Biochemist: A helical glutamate stands out on this target, an ArsR-family transcriptional regulator from Methanosarcina, with a nanobody's arginine and aromatic rings gathered around it.

The target sequence is MKKYIFTAFAVGMMRSNLITILLSSEKRTNLLILLKEKPRTIEEINNELDTNSVAILPQLKKLKENGLVIQEKKIYKLSLLGKIIVRKMDSLVKAFRRLENDCK

The starting nanobody is QVQLQESGGGLVQPGGSLRLSCAASGFTFRSYAMRWYRQAPGEEREFVAFINAKGSNTNYADSVKGRFTISRDNGKNTLYLQMNSLKPEDTAVYFCVARRGFSPFSWGQGTQVTVSS

Modelled complex:
């Protein structure tokens, strides 16, 4: 029981850092949205984000390590968790935009 | 203030064609990738097409590839969607979108496309 509680806490801490990581990089958030729309190869990602493999592969690696992106051969796509996170972030951004409009 | 105004929808028969337009103002249009999304009644918004800022790279949902063509005119701040070989399942409200991360600029009223015999 205590071992599982400590392990769940450590996993929770890793997942709470996902939100911080997502919010700290526009490049990573654009990448997640691109992959929500359609799975893509690295060439498609580079062309569509006007970037290169040196810049984008570390971002893809970080997203894979955090369970948001999976790679099948040459195709990158969102995991189920990745789809959920992007949906939650869209909802959060909509809420902030609505608040900004009400304050005007 | 950012504004995106969709137009060009209508009622067409299966196999027909329509050209949608999206007039953009209030931001530097040529600096942003643009997208078309669509939403049928009772369904979530669905990705249709993507075009990068320069207009040199495009991508499409599998369901529309080969039938739809996204394009842009950065001199007129206008995005287009040419829709050919229309099917009843293409019936939806169509929206143009610019994004900066998770923050879309506009979800206006969209333009209704209805494909019915």
């Amino acid at each position: 029981m205590k071992k599982y509680i400590f392990t769940a806490f450590a996993v929770g801490m890793m997942r709470s850092n996902l939100i911080t990581i997502l919010l700290s990089s526009e490049k990573r958030t654009n990448l997640l949205i691109l992959l929500k729309e359609k799975p893509r190869t690295i060439e498609e990602i580079n062309n569509e984000l006007d970037t290169n493999s040196v810049a984008i592969l570390p971002q893809l690696k970080k997203l894979k390590e955090n369970g948001l992106v999976i790679q099948e051969k040459k195709i990158y796509k969102l995991s189920l968790l990745g789809k959920i996170i992007v949906r939650k972030m869209d909802s959060l951004v909509k809420a902030f935009r609505r608040l900004e409009n009400d304050c005007k | 203030q950012v504004q995106l105004q969709e137009s060009g929808g209508g009622l067409v028969q299966p196999g027909g064609s329509l050209r949608l337009s999206c007039a953009a103002s209030g931001f530097t249009f040529r600096s942003y990738a643009m997208r078309w999304y669509r939403q049928a009644p009772g369904e979530e918004r669905e990705f249709v097409a993507f075009i990068n800022a320069k207009g040199s790279n495009t991508n499409y949902a599998d369901s529309v590839k080969g039938r739809f063509t996204i394009s842009r005119d950065n001199g007129k701040n206008t995005l287009y969607l040419q829709m050919n070989s229309l099917k009843p399942e293409d019936t939806a409200v169509y929206f143009c979108v610019a994004r900066r991360g998770f923050s879309p600029f506009s979800w206006g009223q969209g333009t209704q496309v209805t494909v019915s015999s």

How do they meet?

Structural biologist: That is target Glu37, which forms a salt bridge with nanobody Arg35 and touches Tyr37 and Phe47, numbering sequentially along each chain. CDR2 lies near target Asn47 and Glu48, while CDR3 sets Phe102 against a largely hydrophobic helical patch. Every structure, and every gain, loss or lack of change we discuss, is computed rather than measured.

Biochemist: Each step mutates the incumbent, the best nanobody so far. What does Asn52 to Asp do in CDR2?

Structural biologist: The modelled interaction gets stronger, and Asp52 is carried forward. Either side chain only grazes target Asn47 and Glu48, so the contacts don't explain the gain.

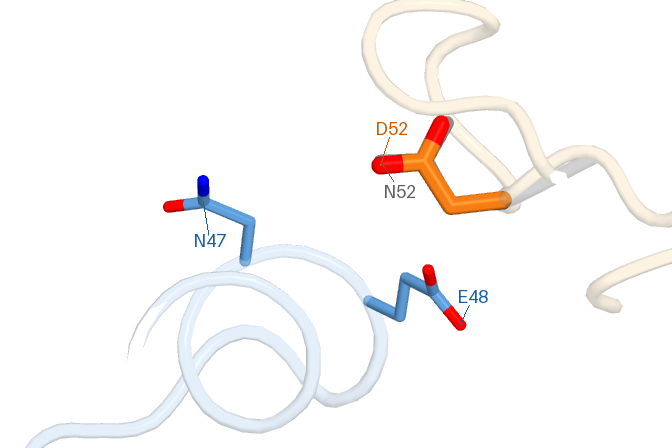
Asn52 to Asp near target Asn47 and Glu48, with the old side chain gray, the new one orange and target residues blue. Only one of the repeated predictions is pictured each time, with dashes for its possible hydrogen bonds; the discussion ignores those that don't recur across predictions.

Biochemist: Next, Asn57 to Trp in CDR2, with Arg100 to Ser and Phe105 to Asn in CDR3?

Structural biologist: The predicted interaction is much weaker. The nanobody docks differently, and position 57 leaves target Asn47 for Lys38 and Pro39. Position 100 trades its salt bridge with target Glu26 for a hydrogen bond to Glu37. Neither residue at 105 makes lasting contact.

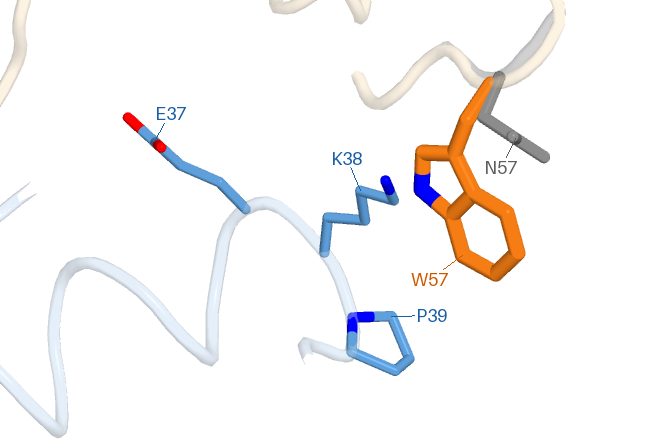
Asn57 to Trp by target Glu37, Lys38 and Pro39, with the old nanobody laid onto the new pose.

Biochemist: And just Asn57 to Trp and Arg100 to Ser?

Structural biologist: Again, a far weaker modelled interaction. In an altered pose, Trp57 rests on target Lys38 and Pro39 and bonds to the Glu37 backbone, while Ser100 has no stable partner. The loss therefore doesn't require the mutation at 105.

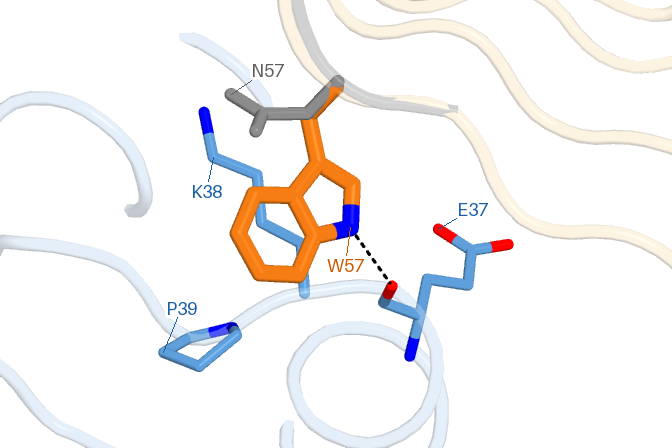
Asn57 to Trp near target Glu37, Lys38 and Pro39, with the old nanobody overlaid on the new pose.

Biochemist: What about Asn59 to Val in CDR2, with Phe102 to Arg and Ser103 to Leu in CDR3?

Structural biologist: They greatly weaken the predicted interaction, leaving no reliable pose. Asn59 hydrogen-bonds to target Lys38 and Glu48, and Ser103 to Arg97, which hydrocarbon side chains cannot do. Arginine also brings charge to Phe102's place against target Ile33, Val86 and Met89. Any of these could be responsible.

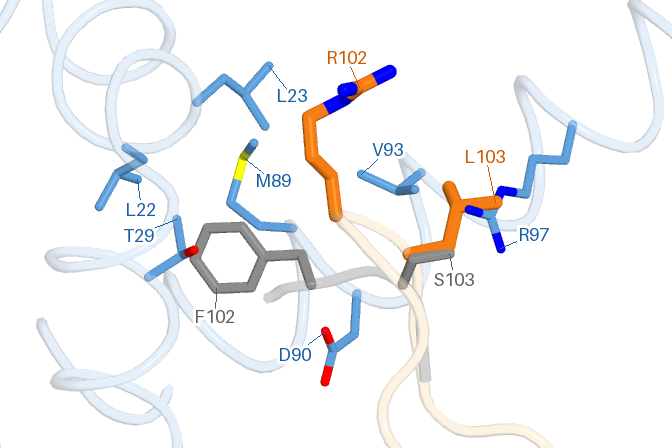
Phe102 to Arg and Ser103 to Leu, laid onto the earlier pose near target Met89, Val93 and Arg97.

Biochemist: Asn57 to Trp by itself?

Structural biologist: The modelled interaction weakens sharply, and the docking becomes uncertain. Asn57 lies against target Asn47 and bonds to its backbone. In this background, which carries Asp52, substituting the bulky indole is enough to cause the loss.

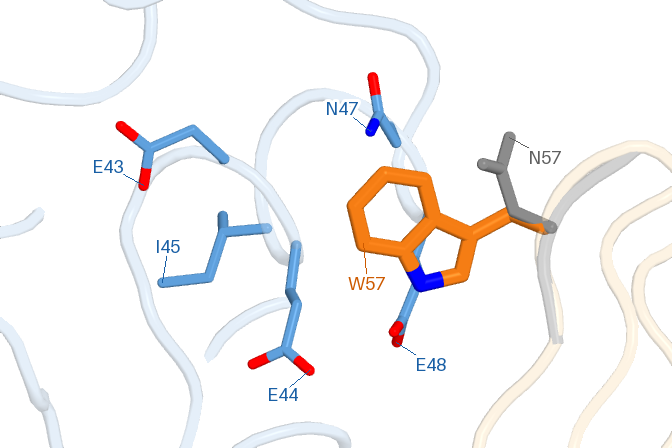
Asn57 to Trp, placed on the earlier pose by target Glu43, Glu44, Asn47 and Glu48.

Biochemist: How about Lys54 to Arg in CDR2, Ser103 to Ile and Phe105 to Glu?

Structural biologist: Weaker, the predictions say. Position 54 loses a faint touch on target Asp50. Ile103 gives up the hydrogen bond to target Arg97 and only brushes Val93, while Glu105 sits near Asp90, where like charges may repel. Nanobody Pro104 now leans on target Arg97, apparently without compensating.

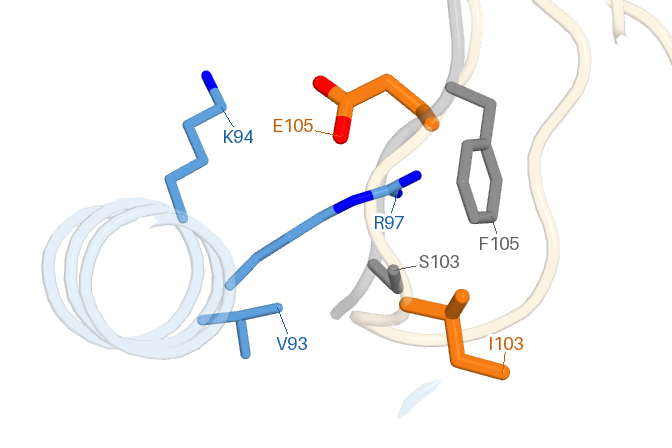
Ser103 to Ile and Phe105 to Glu near target Val93, Lys94 and Arg97.

Biochemist: Now Asp52 back to Asn, with Asn57 to Trp and Phe105 to Asn?

Structural biologist: The modelled interaction strengthens, and all three enter the incumbent. Trp57 spreads over target Glu43, Glu44, Asn47 and Glu48, hydrogen-bonding to Glu48. Asn105 bonds to target Arg97, and nanobody Phe102 adds packing on Asp90 and Val93, though Phe50 leaves target Leu34.

So tryptophan's effect depends on its company. Asn52 has no lasting contact, but removing a negative charge near this acidic helix may let the indole settle. This step can't separate that from the effect of Asn105.

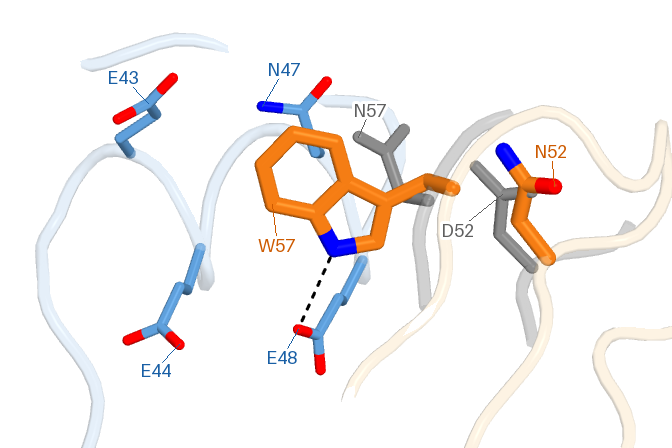
Asn57 to Trp and Asp52 to Asn beside target Glu43, Glu44, Asn47 and Glu48.

Biochemist: What follows from Phe50 to Lys in CDR2 and Phe102 to Asn?

Structural biologist: A much weaker predicted interaction, with no trustworthy pose. Phe50 rests on target Glu48, and Phe102 covers Thr29, Ile33, Val86, Met89 and Val93. Losing both rings probably sacrifices buried surface, though their shares are unknown.

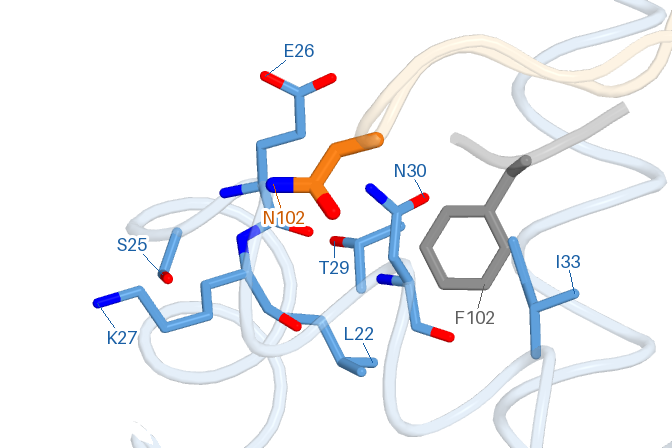
Phe102 to Asn, superimposed on the earlier pose near target Thr29, Asn30 and Ile33.

Biochemist: Within CDR3, Arg99 to Lys, Ser103 to Asn and Pro104 to Ile?

Structural biologist: The modelled interaction gets weaker. The pose shifts, and none of the new residues holds a contact. Gone are Arg99's salt bridge to target Asp90, its packing on Ile33, and the bonds from positions 103 and 104 to target Arg97. Keeping a positive charge at 99 isn't sufficient in this combination.

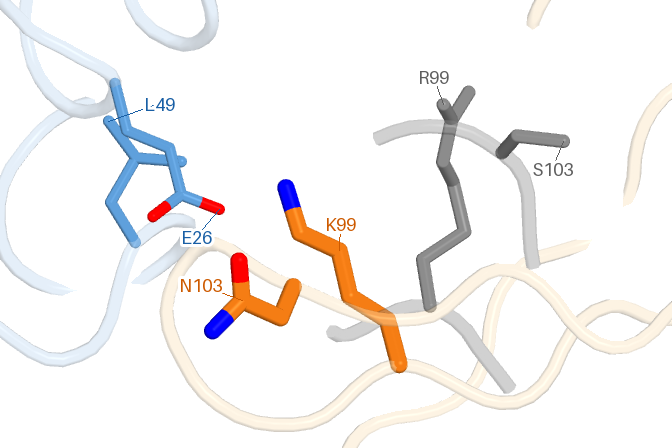
Ser103 to Asn and Arg99 to Lys near target Glu26 and Leu49, with the old nanobody laid onto the new pose.

Biochemist: Asn59 to Pro alone?

Structural biologist: Predicted binding becomes far weaker, without a dependable pose. In the incumbent, the Asn59 amide donates and accepts hydrogen bonds among target Lys38, Glu44 and Glu48. Proline cannot reproduce that and may also distort the strand.

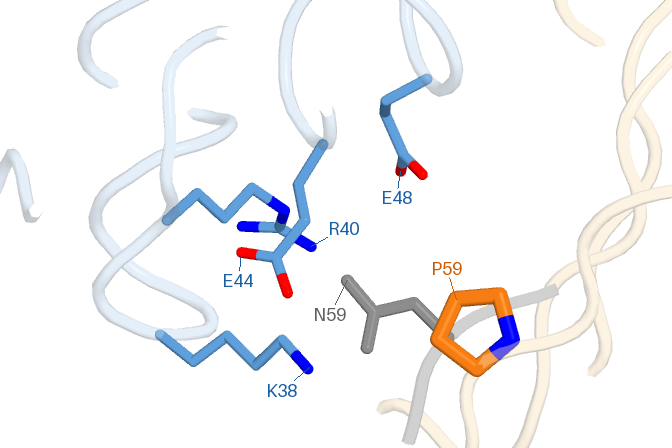
Asn59 to Pro among target Lys38, Arg40, Glu44 and Glu48.

Biochemist: And Arg99 to Phe?

Structural biologist: That weakens the modelled interaction. The ring replaces neither the salt bridge to target Asp90 nor the packing on Ile33. Nanobody Gly101 also loses its bond to target Asn30, and Ser103 its hold on Asp90 and Val93, suggesting that arginine helps position the loop.

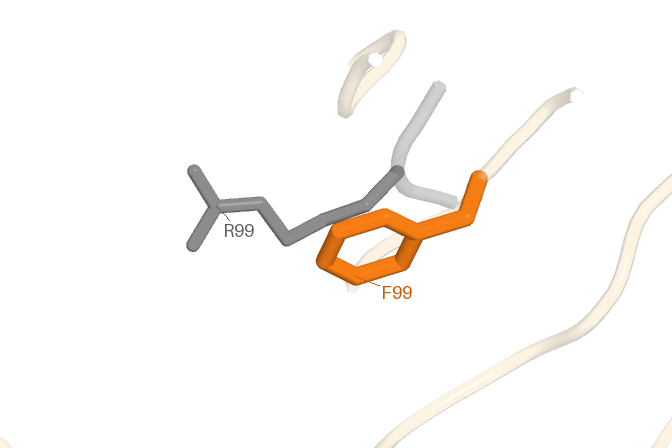
Arg99 to Phe, with the old nanobody laid onto the new pose and no target residue close enough to draw.

Biochemist: What of Arg35 to Ile in CDR1, together with Phe50 to Ser?

Structural biologist: The computed interaction is much weaker, and no clear pose emerges. Isoleucine cannot pair with the charge of target Glu37, and serine is probably too small to cover Glu48 as the ring does. Either loss could matter.

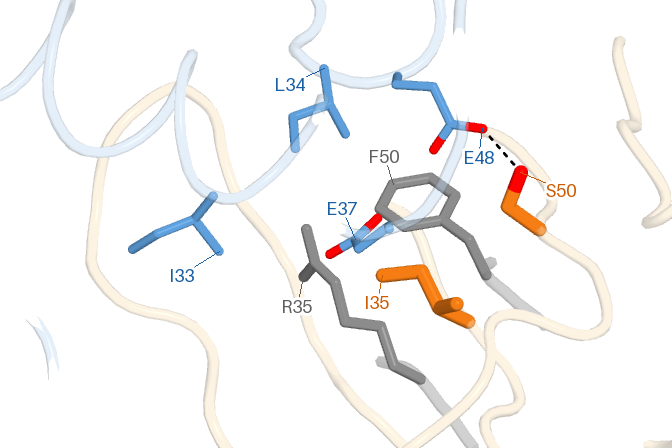
Phe50 to Ser and Arg35 to Ile near target Ile33, Leu34, Glu37 and Glu48.

Biochemist: Asn59 to Glu with Ser103 to Asn?

Structural biologist: Here the modelled interaction weakens greatly. Glu59 loses the amide's hydrogen bonds and puts negative charge beside target Glu48, a likely repulsion. Asn103 only skims target Arg97, where serine also engages Asp90 and Val93. The salt bridge from the nanobody's framework Glu44 to target Arg87 disappears too.

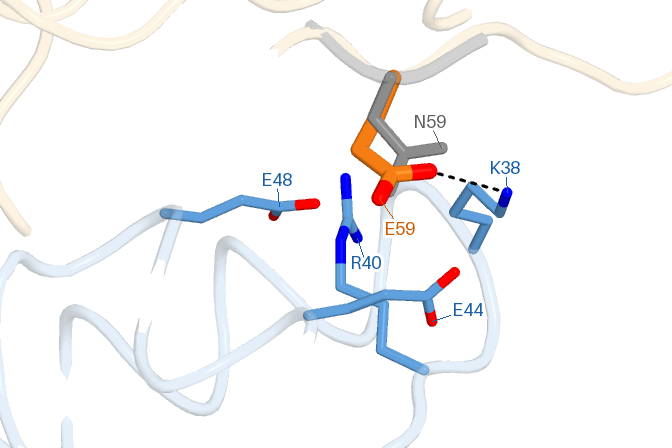
Asn59 to Glu by target Lys38, Arg40, Glu44 and Glu48.

Biochemist: Arg99 to Asp and Arg100 to Thr?

Structural biologist: Much weaker in the prediction, with the docking unresolved. The arginines pair with target Asp90 and Glu26 respectively. Neither replacement can do that, and Asp99 would presumably repel Asp90.

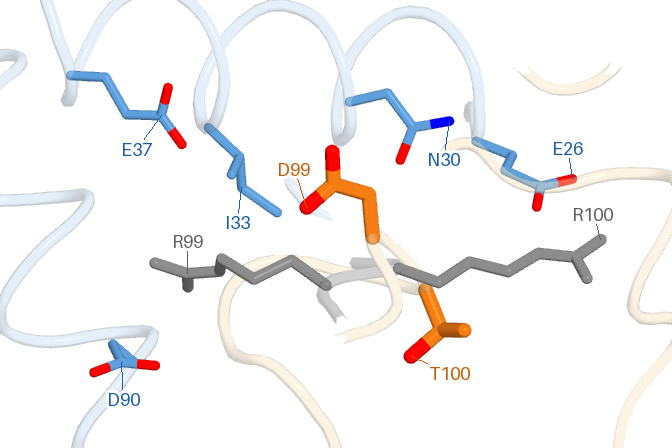
Arg99 to Asp and Arg100 to Thr near target Glu26, Ile33 and Asp90.

Biochemist: What happens with Phe102 to Tyr and Pro104 to Leu?

Structural biologist: The modelled interaction gets stronger, making this the incumbent. Tyr102 retains most of the ring's packing, apart from target Val86, and adds a hydrogen bond to Asp90. Leu104 drops proline's backbone bond to target Arg97, and Ser103 loses most of its contacts. The new hydroxyl is a plausible cause, but neither mutation is isolated.

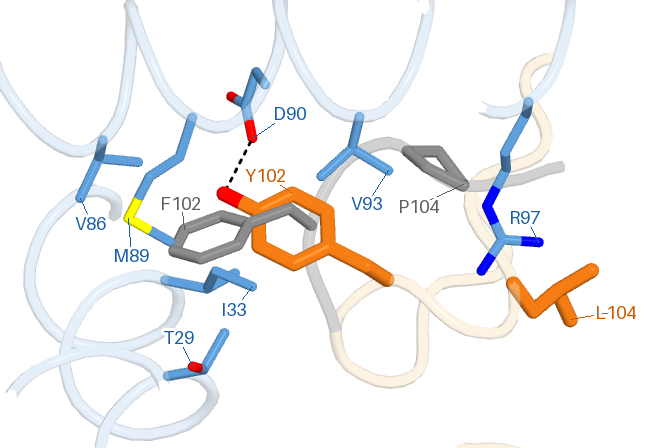
Phe102 to Tyr and Pro104 to Leu near target Ile33, Met89, Asp90, Val93 and Arg97.

Biochemist: Trp57 to Thr with Asn59 to Tyr?

Structural biologist: Predicted binding weakens sharply, and no convincing pose remains. Threonine offers little of the indole's reach across target Glu43 to Glu48, and tyrosine may be too large for the amide's place between Lys38 and Glu48.

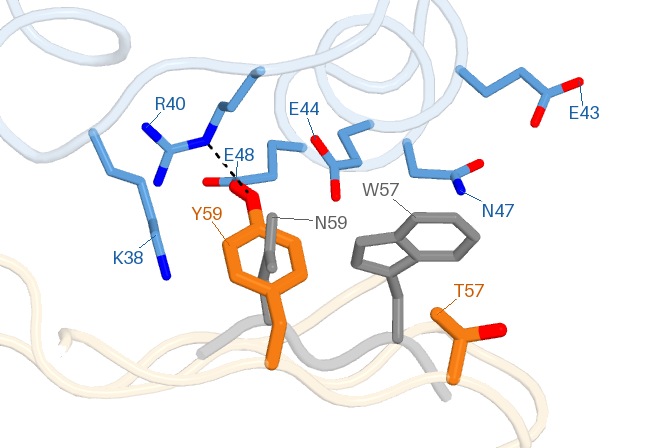
Asn59 to Tyr and Trp57 to Thr by target Lys38, Glu43, Glu44 and Glu48.

Biochemist: And Asn59 to Asp, Tyr102 to Asn and Ser103 to Ile?

Structural biologist: They leave the modelled interaction far weaker. Asp59 gains salt bridges to target Lys38 and Arg40 but sits near acidic Glu44 and Glu48. Asn102 leaves the hydrophobic patch for target Glu26, and Ile103's new packing on Val93 apparently cannot make up the difference.

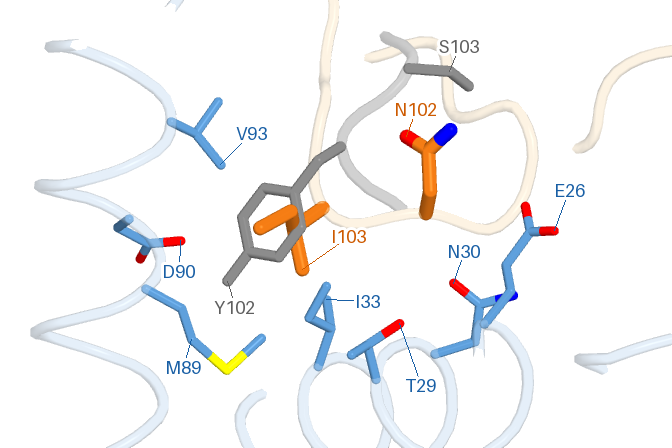
Tyr102 to Asn and Ser103 to Ile near target Glu26, Ile33, Met89 and Val93.

Biochemist: Which design is best overall?

Structural biologist: The one carrying Trp57, Tyr102, Leu104 and Asn105, with Asn52 restored. Its interface is confidently modelled, and its predicted interaction is much stronger than the starting nanobody's.

Its sequence is QVQLQESGGGLVQPGGSLRLSCAASGFTFRSYAMRWYRQAPGEEREFVAFINAKGSWTNYADSVKGRFTISRDNGKNTLYLQMNSLKPEDTAVYFCVARRGYSLNSWGQGTQVTVSS

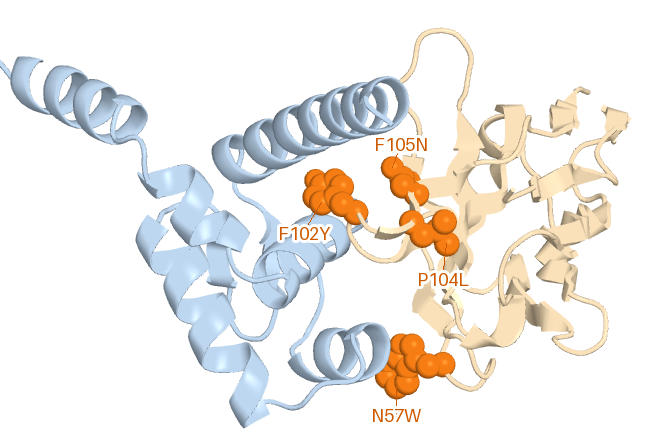
The final complex, with the target pale blue, the nanobody pale orange and side chains differing from the start as orange spheres.

Biochemist: So what does this target want from a binder?

Structural biologist: The predictions favor arginines at nanobody positions 35 and 99, facing target Glu37 and Asp90, and a neutral amide at 59 among target Lys38, Glu44 and Glu48. They favor aromatic rings too: Phe50 on target Glu48, and Phe or Tyr at 102 across Ile33, Met89 and Val93, where tyrosine also bonds to Asp90. Trp57 suits the target's acidic helix, but is favored only alongside Asn52 and Asn105.

They argue against proline at 59, phenylalanine at 99, and pairing Trp57 with Asp52. Acids at 59 or 99, and replacing the rings with small or charged side chains, also look unfavorable, though that evidence comes from combined mutations.